Scientist: The surface this binder covers is a set of strands, the loops beside them and a short helix on DNA-directed RNA polymerase subunit G from Fervidicoccus.

The target sequence is: MTMTSLKFENLEISKISPSIIPSVFESIARSPAGLEVTFEFHAKMQLSYKEGEKLSLSISSQRLEPSGPSSLCGKATLYSIKQKEGKLIYLFSAGGLILRLSSPSQLEGLEVSTDYYFCIDMV

The starting design, an 89-residue minibinder, is: QKIYYIDNFELYQYASEIAKKFLKKILKLFKEFKSNNKKGEEFKKELKKVLQKYLKKLEKKLKKNGDDDFYTISAIDMAYRIYEDFFDD

Modelled complex:
């Protein structure tokens, strides 16, 4: 079993919009290093994300603890990795909600059909 | 501090369980097709059959429970999303 621990800092929310799933919103956040993270959250979670806010994302083979004033955590399955326009797109499903990473380079330690714990923490 | 664990959100739990089962079926089918060296078009057709079977079951449940069954509506939309995201560029 590969032990994986990834941390992405300084993700800034650039857009929040409704998802195709009722009462679900999609947030897009980008880092200075060129990582784009798209994640969904439900209106009833009462998470107050807005454009310009800074986030960090942690992905681990082991359970994570939230570390910010507002956090979304869960367990997600990496079900596909795609290569498009020089970027690698990592598609995770957190019980049907999206966690999508668009990375300019390969992220180490991630395997398709594998479950990971994640936390998105507001900083 | 507001902390949400997706696995513990009750509305999401029903839809999440169905989406997880559908995703496991997709990944098993993908592994079988890869082992048999079949082409993506044939795999996409078989996966669509799996999706349609799940949708038929969910649509029946929605008809029984009514149009305000947001649990079943969410599961339907999640199944479509996984199908589209898995294969589409």
């Amino acid at each position: 079993m590969t032990m994986t621990s990834l941390k992405f800092e300084n993700l800034e929310i650039s857009k929040i919009s409704p998802s195709i799933i009722p009462s679900v919103f999609e947030s897009i956040a980008r880092s200075p290093a060129g990582l784009e993270v798209t994640f969904e959250f439900h209106a009833k979670m009462q998470l107050s994300y807005k454009e310009g806010e800074k986030l960090s994302l942690s992905i681990s083979s082991q359970r994570l603890e939230p570390s910010g004033p507002s956090s979304l955590c869960g367990k997600a399955t990496l079900y596909s990795i795609k290569q498009k326009e020089g970027k690698l797109i990592y598609l995770f499903s957190a019980g049907g909600l999206i966690l999508r990473l668009s990375s300019p380079s390969q992220l180490e330690g991630l395997e398709v059909s594998t479950d990971y714990y994640f936390c998105i923490d507001m900083v | 501090q507001k902390i949400y664990y997706i696995d513990n959100f009750e509305l999401y739990q029903y839809a999440s369980e169905i989406a997880k089962k559908f995703l496991k079926k997709i990944l098993k089918l993908f592994k079988e097709f890869k082992s048999n060296n079949k082409k993506g078009e044939e795999f996409k057709k078989e996966l669509k059959k799996v999706l349609q079977k799940y949708l038929k079951k969910l649509e029946k449940k929605l008809k029984k429970n009514g149009d305000d069954d947001f649990y079943t509506i969410s599961a339907i939309d999640m199944a479509y999303r996984i199908y589209e995201d898995f294969f589409d560029d």

How do they fit together?

Colleague: The binder's first strand pairs with the target's strand around Ser71 and Cys73, while its first and third helices lie across the neighbouring surface. All structures and outcomes here are computed predictions, not measurements. Each design is compared with the incumbent, the best so far.

Scientist: Does mutating the binder's aspartate 85 to leucine gain or lose affinity?

Colleague: It loses predicted affinity. Asp85, in the third helix, hydrogen-bonds to the target's Tyr79 and lies against Leu91. Leucine cannot make that side-chain bond, which may matter, but the variant has no reliable modelled position to inspect.

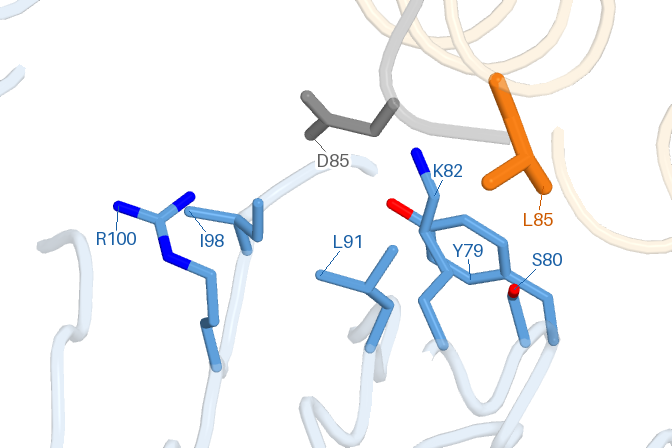
Aspartate 85 to leucine near the target's Tyr79, Leu91 and Arg100, with the old side chain gray, the new one orange and target residues blue. Each close-up shows one of several predicted models, with close polar atoms joined by dashes; a bond that most other predictions lack is treated as absent in the text.

Scientist: Does aspartate 7 to glutamine make the association less stable?

Colleague: Yes, it is predicted to be less stable. Asp7, in the loop after the binder's strand, only grazes the target's Lys75. Losing a negative charge near lysine could hurt, though this variant cannot be placed with confidence either.

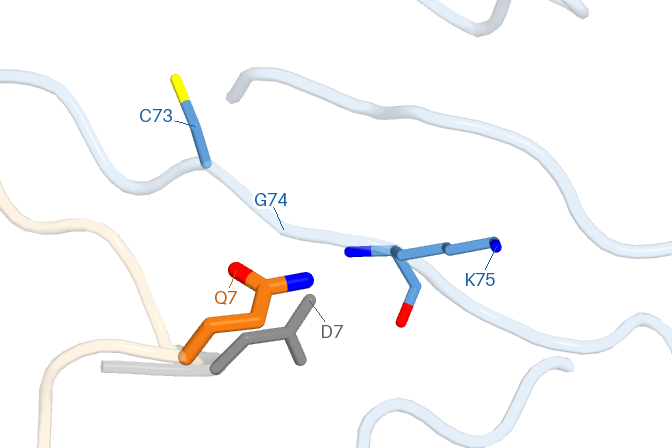
Aspartate 7 to glutamine beside the target's Cys73, Gly74 and Lys75.

Scientist: Would the binder bind better or worse after tyrosine 12 to methionine?

Colleague: Better, in the prediction. In that same loop, Tyr12 touches the target's Gly95 and Leu97 and hydrogen-bonds to the Gly95 backbone. Methionine gives up the bond, keeps Leu97 and reaches the target's Val24 and His42. A flexible, nonpolar chain seems to fit this patch better. This design becomes the incumbent.

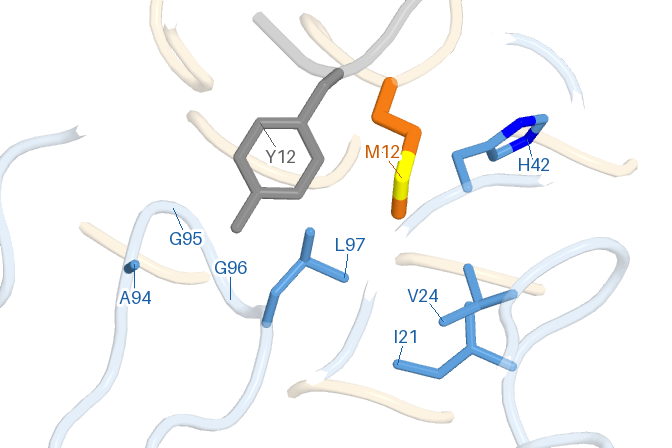
Tyrosine 12 to methionine among the target's Val24, His42, Gly95 and Leu97.

Scientist: Would you expect tyrosine 4 to asparagine to help engagement?

Colleague: No, it should hinder it. Tyr4, in the binder's strand, rests against the target's Met45 and Leu47. Asparagine trades those contacts for hydrogen bonds to the backbone of the target's Pro69 and Ser71, while the binder's Lys2 loses its strand pairing. Polar bonds are apparently a poor substitute for nonpolar contact here.

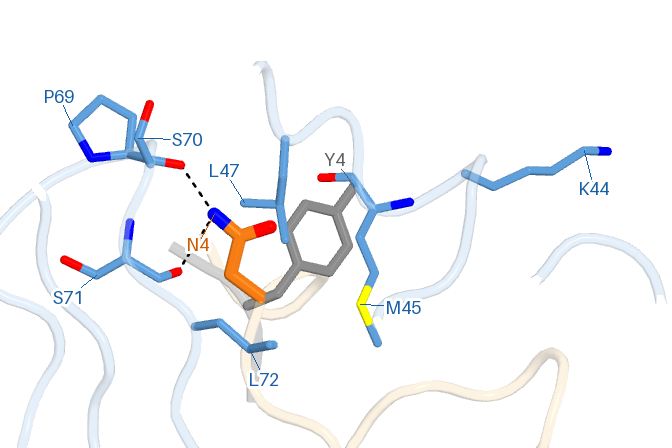
Tyrosine 4 to asparagine near the target's Met45, Leu47, Pro69 and Ser71.

Scientist: Up, down, or flat: binding after phenylalanine 87 to tryptophan?

Colleague: Flat, as modelled. Either ring, at the end of the third helix, merely brushes the target's Lys82, so the extra bulk probably has little to act on. The incumbent keeps Phe87.

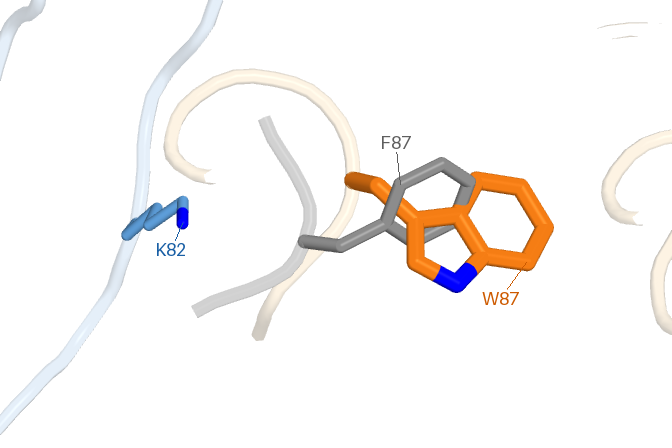
Phenylalanine 87 to tryptophan beside the target's Lys82.

Scientist: Does tyrosine 4 to valine gain or lose affinity?

Colleague: It gains a great deal of predicted affinity. Valine keeps tyrosine's contacts with the target's Met45 and Leu47, adds Leu72, and preserves backbone pairing with Ser71 and Cys73. Being compact and branched, it favors strands, and unlike asparagine it is nonpolar, which likely suits these neighbours. The incumbent now carries Val4 and Met12.

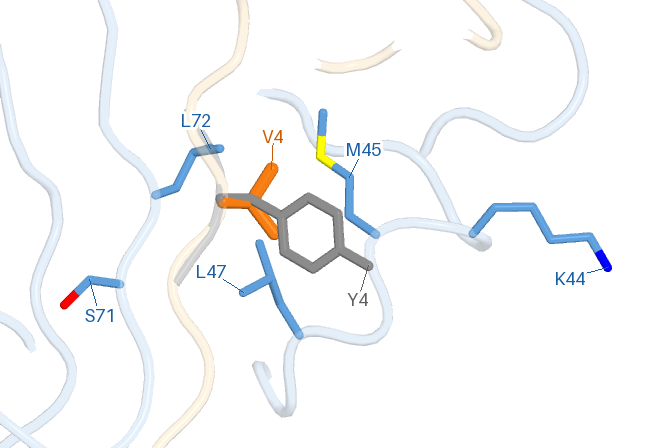
Tyrosine 4 to valine against the target's Met45, Leu47 and Leu72.

Scientist: Does phenylalanine 9 to tyrosine destabilize the association?

Colleague: Yes, severely, according to the prediction. The binder's loop residue Phe9 nestles against the target's His42, Lys44 and Met45. The added hydroxyl may lack room or a bonding partner, but with no dependable model of the complex, that is a guess.

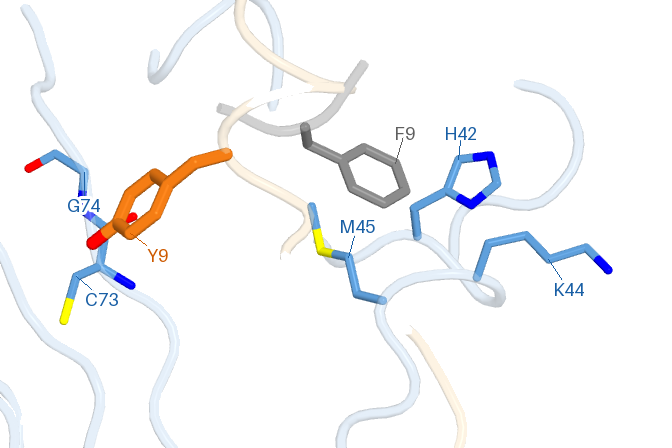
Phenylalanine 9 to tyrosine near the target's His42, Lys44 and Met45, with the variant laid onto the earlier design's pose.

Scientist: Better or worse binding after serine 16 to glycine?

Colleague: Worse, the prediction says. Ser16, in the first helix, sits against the target's Gly95 and hydrogen-bonds to its backbone. Glycine loses the bond and most of the contact. It also tends to loosen helices, which could add to the cost.

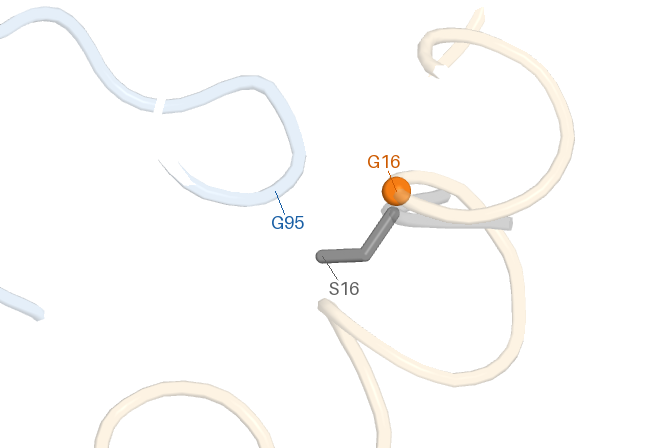
Serine 16 to glycine opposite the target's Gly95.

Scientist: Should methionine 12 to phenylalanine help the binder engage?

Colleague: No, it should hinder engagement badly. Of methionine's target partners, Val24, His42 and Leu97, the ring keeps only His42. Since tyrosine also trails methionine, this patch seems to prefer a flexible chain to a rigid ring.

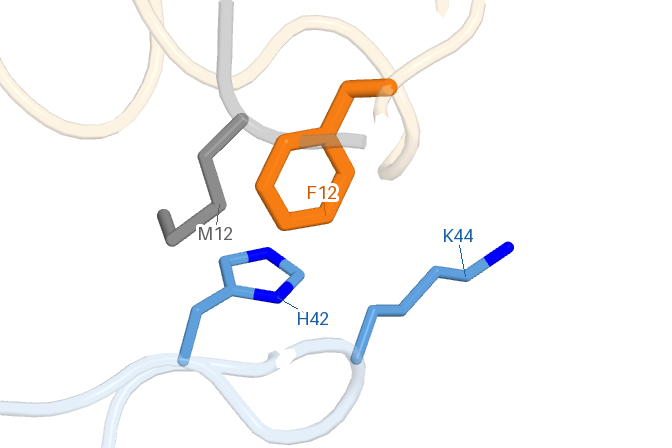
Methionine 12 to phenylalanine near the target's His42 and Lys44, with the old binder laid onto the new pose.

Scientist: Up, down, or flat after lysine 2 to leucine?

Colleague: Predicted binding goes far down. Lys2, in the binder's strand, lies along the target's Gln46, whereas leucine touches Leu47. Backbone pairing with the target's Pro69 and Ser71 survives, so the contacts do not explain such a large drop.

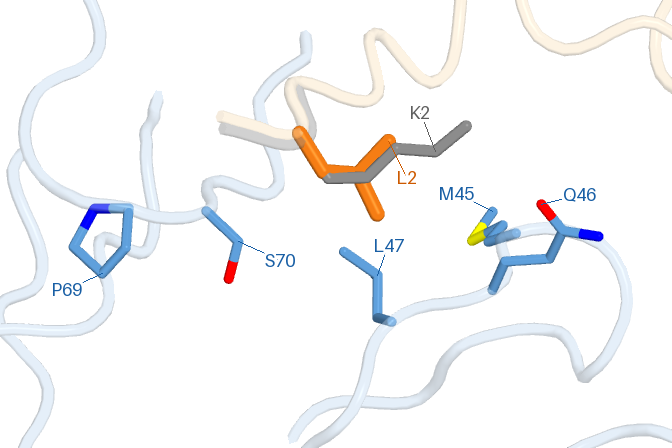
Lysine 2 to leucine near the target's Gln46, Leu47 and Pro69.

Scientist: Is affinity gained or lost with arginine 81 to lysine?

Colleague: Much is predicted to be lost. Arg81, in the third helix, forms a salt bridge with the target's Glu40, touches Ile98 and hydrogen-bonds to the Gly96 backbone. Lysine keeps Glu40 and Ile98 and adds Ile20, but bonds to Ser19 instead of Gly96. Charge alone seems insufficient; arginine's reach and broad, flat tip may matter.

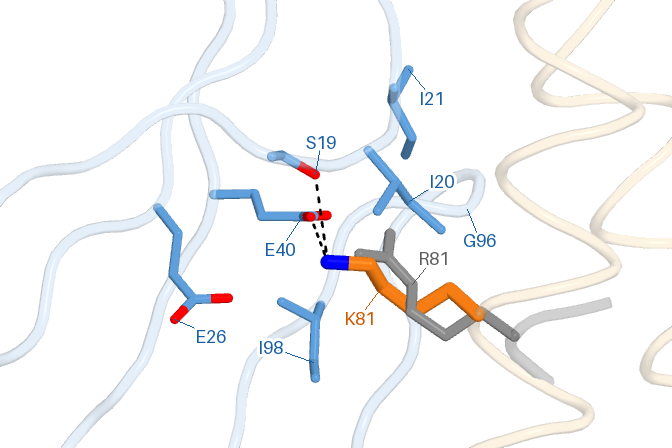
Arginine 81 to lysine among the target's Ser19, Glu40, Gly96 and Ile98.

Scientist: Does valine 4 to tryptophan make the association less stable?

Colleague: Yes, much less stable in the model. Tryptophan still touches the target's Met45 and Leu47 and adds a hydrogen bond to the Met45 backbone, but loses Leu72. Nearby, the binder's Lys2 shifts its pairing from the target's Pro69 to Ser70. The large ring probably keeps the strand from seating as it does with valine.

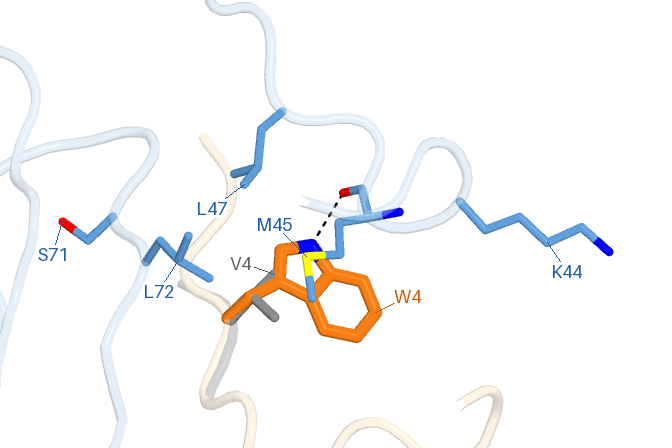
Valine 4 to tryptophan beside the target's Met45, Leu47 and Leu72.

Scientist: Would it bind better or worse with phenylalanine 70 to arginine?

Colleague: Worse is the prediction. Phe70, in the third helix, rests on the target's Pro22, which arginine hardly reaches. Aromatic rings stack well on proline, and a charged chain is likely a poor replacement.

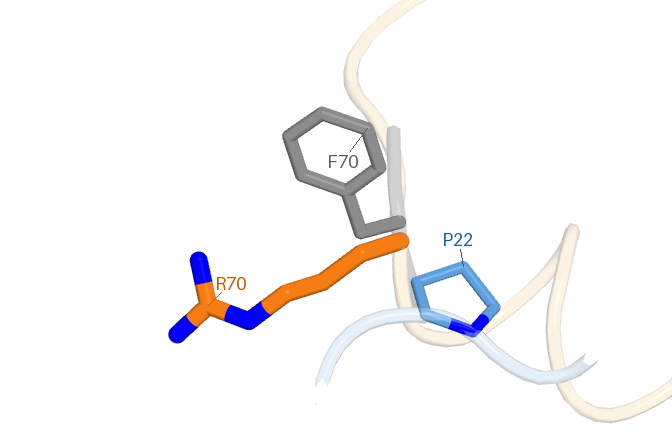
Phenylalanine 70 to arginine beside the target's Pro22.

Scientist: Would you expect aspartate 89 to glutamate to help?

Colleague: Yes, it should help. This is the binder's last residue: aspartate skims the target's Lys82, and glutamate skims Lys84. The longer acid might sit better near these lysines, but such faint contacts don't explain the gain. Glu89 joins Val4 and Met12 in the incumbent.

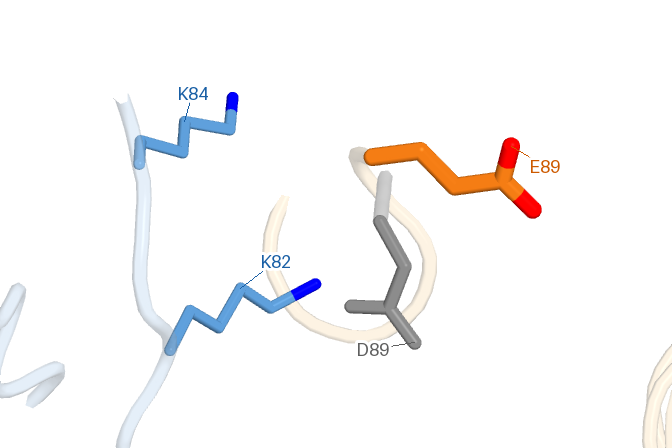
Aspartate 89 to glutamate near the target's Lys82 and Lys84.

Scientist: Up, down, or flat for aspartate 85 to glutamine?

Colleague: Sharply down, as computed. In this incumbent, Asp85 forms a salt bridge with the target's Arg100. Glutamine loses it, making only a backbone hydrogen bond with the target's Lys82, and the binder's Asp88 loses its bridge to the target's Lys84. With leucine also faring worse, position 85 appears to need its acidic group.

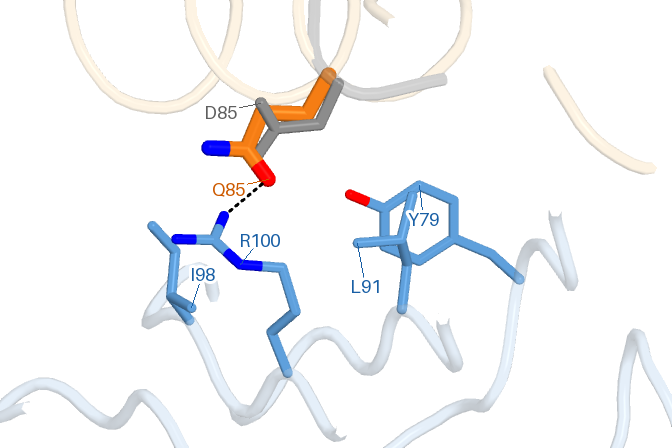
Aspartate 85 to glutamine near the target's Tyr79, Leu91 and Arg100.

Scientist: On this incumbent, does serine 16 to glycine gain or lose affinity?

Colleague: It loses heavily in the prediction. The hydrogen bond to the target's Gly95 goes again, leaving only glancing contact with Gly95 and Gly96. The binder's Met12 also slips off the target's Val24 and His42, suggesting that serine helps position the preceding loop.

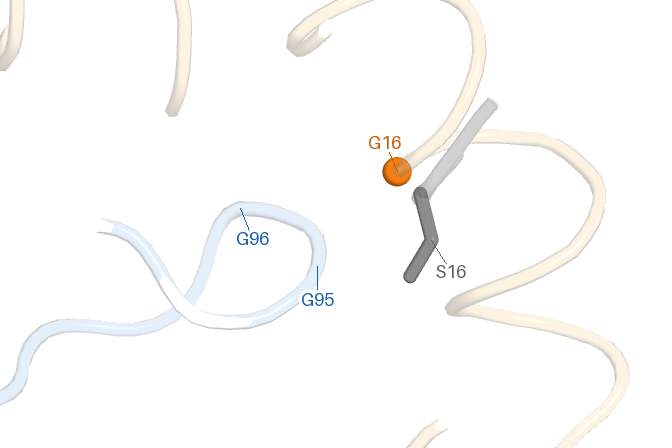
Serine 16 to glycine opposite the target's Gly95 and Gly96.

Scientist: And does aspartate 7 to glutamine make this incumbent's association less stable?

Colleague: Yes, it is predicted to be far less stable. Where aspartate only grazes the target's Lys75, glutamine lies against Gly74 and Lys75 and hydrogen-bonds to the Lys75 backbone. Elsewhere, the binder's Lys20 and Met78 lose touch with the target's Gly95 and Leu97. Aspartate's charge or its shaping of the loop may outweigh the added contact.

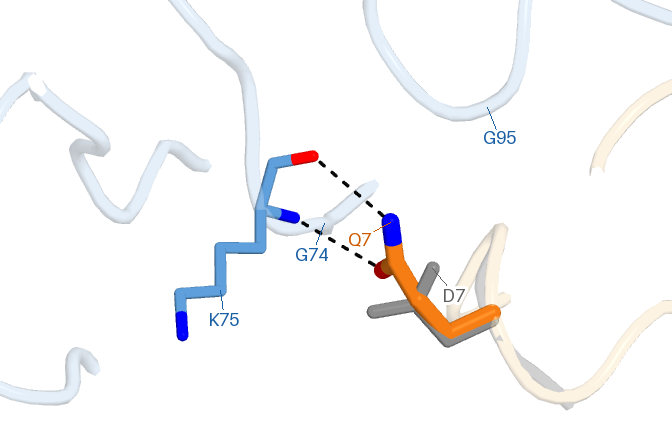
Aspartate 7 to glutamine near the target's Gly74, Lys75 and Gly95.

Scientist: Which design comes out best overall?

Colleague: The one combining tyrosine 4 to valine, tyrosine 12 to methionine and aspartate 89 to glutamate. It is predicted to bind far better than the start, with a confidently modelled interface.

Its sequence is: QKIVYIDNFELMQYASEIAKKFLKKILKLFKEFKSNNKKGEEFKKELKKVLQKYLKKLEKKLKKNGDDDFYTISAIDMAYRIYEDFFDE

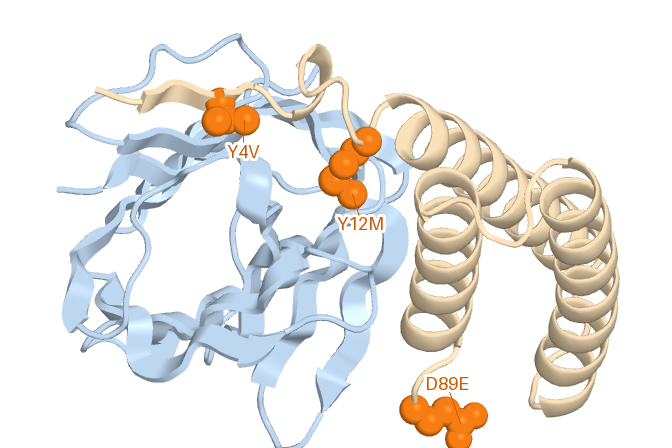
The whole final complex, with the target pale blue, the binder pale orange and the side chains that differ from the start as orange spheres.

Scientist: So what does this target want from a binder?

Colleague: The predictions favor a strand paired with the target's Pro69, Ser71 and Cys73, with a compact nonpolar residue at binder position 4 facing Met45, Leu47 and Leu72. In the following loop they favor phenylalanine at 9 against the target's His42, Lys44 and Met45, and flexible methionine at 12 reaching Val24, His42 and Leu97.

On the helices, they favor serine at 16 bonded to the target's Gly95, phenylalanine at 70 on Pro22, arginine at 81 paired with Glu40, and aspartate at 85 near Arg100. Binder residues Lys2, Asp7 and Glu89 are also preferred, for less clear reasons, while position 87 tolerates a larger ring.

They argue against rings at 4 and 12, asparagine at 4, a hydroxyl on the ring at 9, glycine at 16, arginine at 70, lysine at 81, and removing the charge at 2, 7 or 85.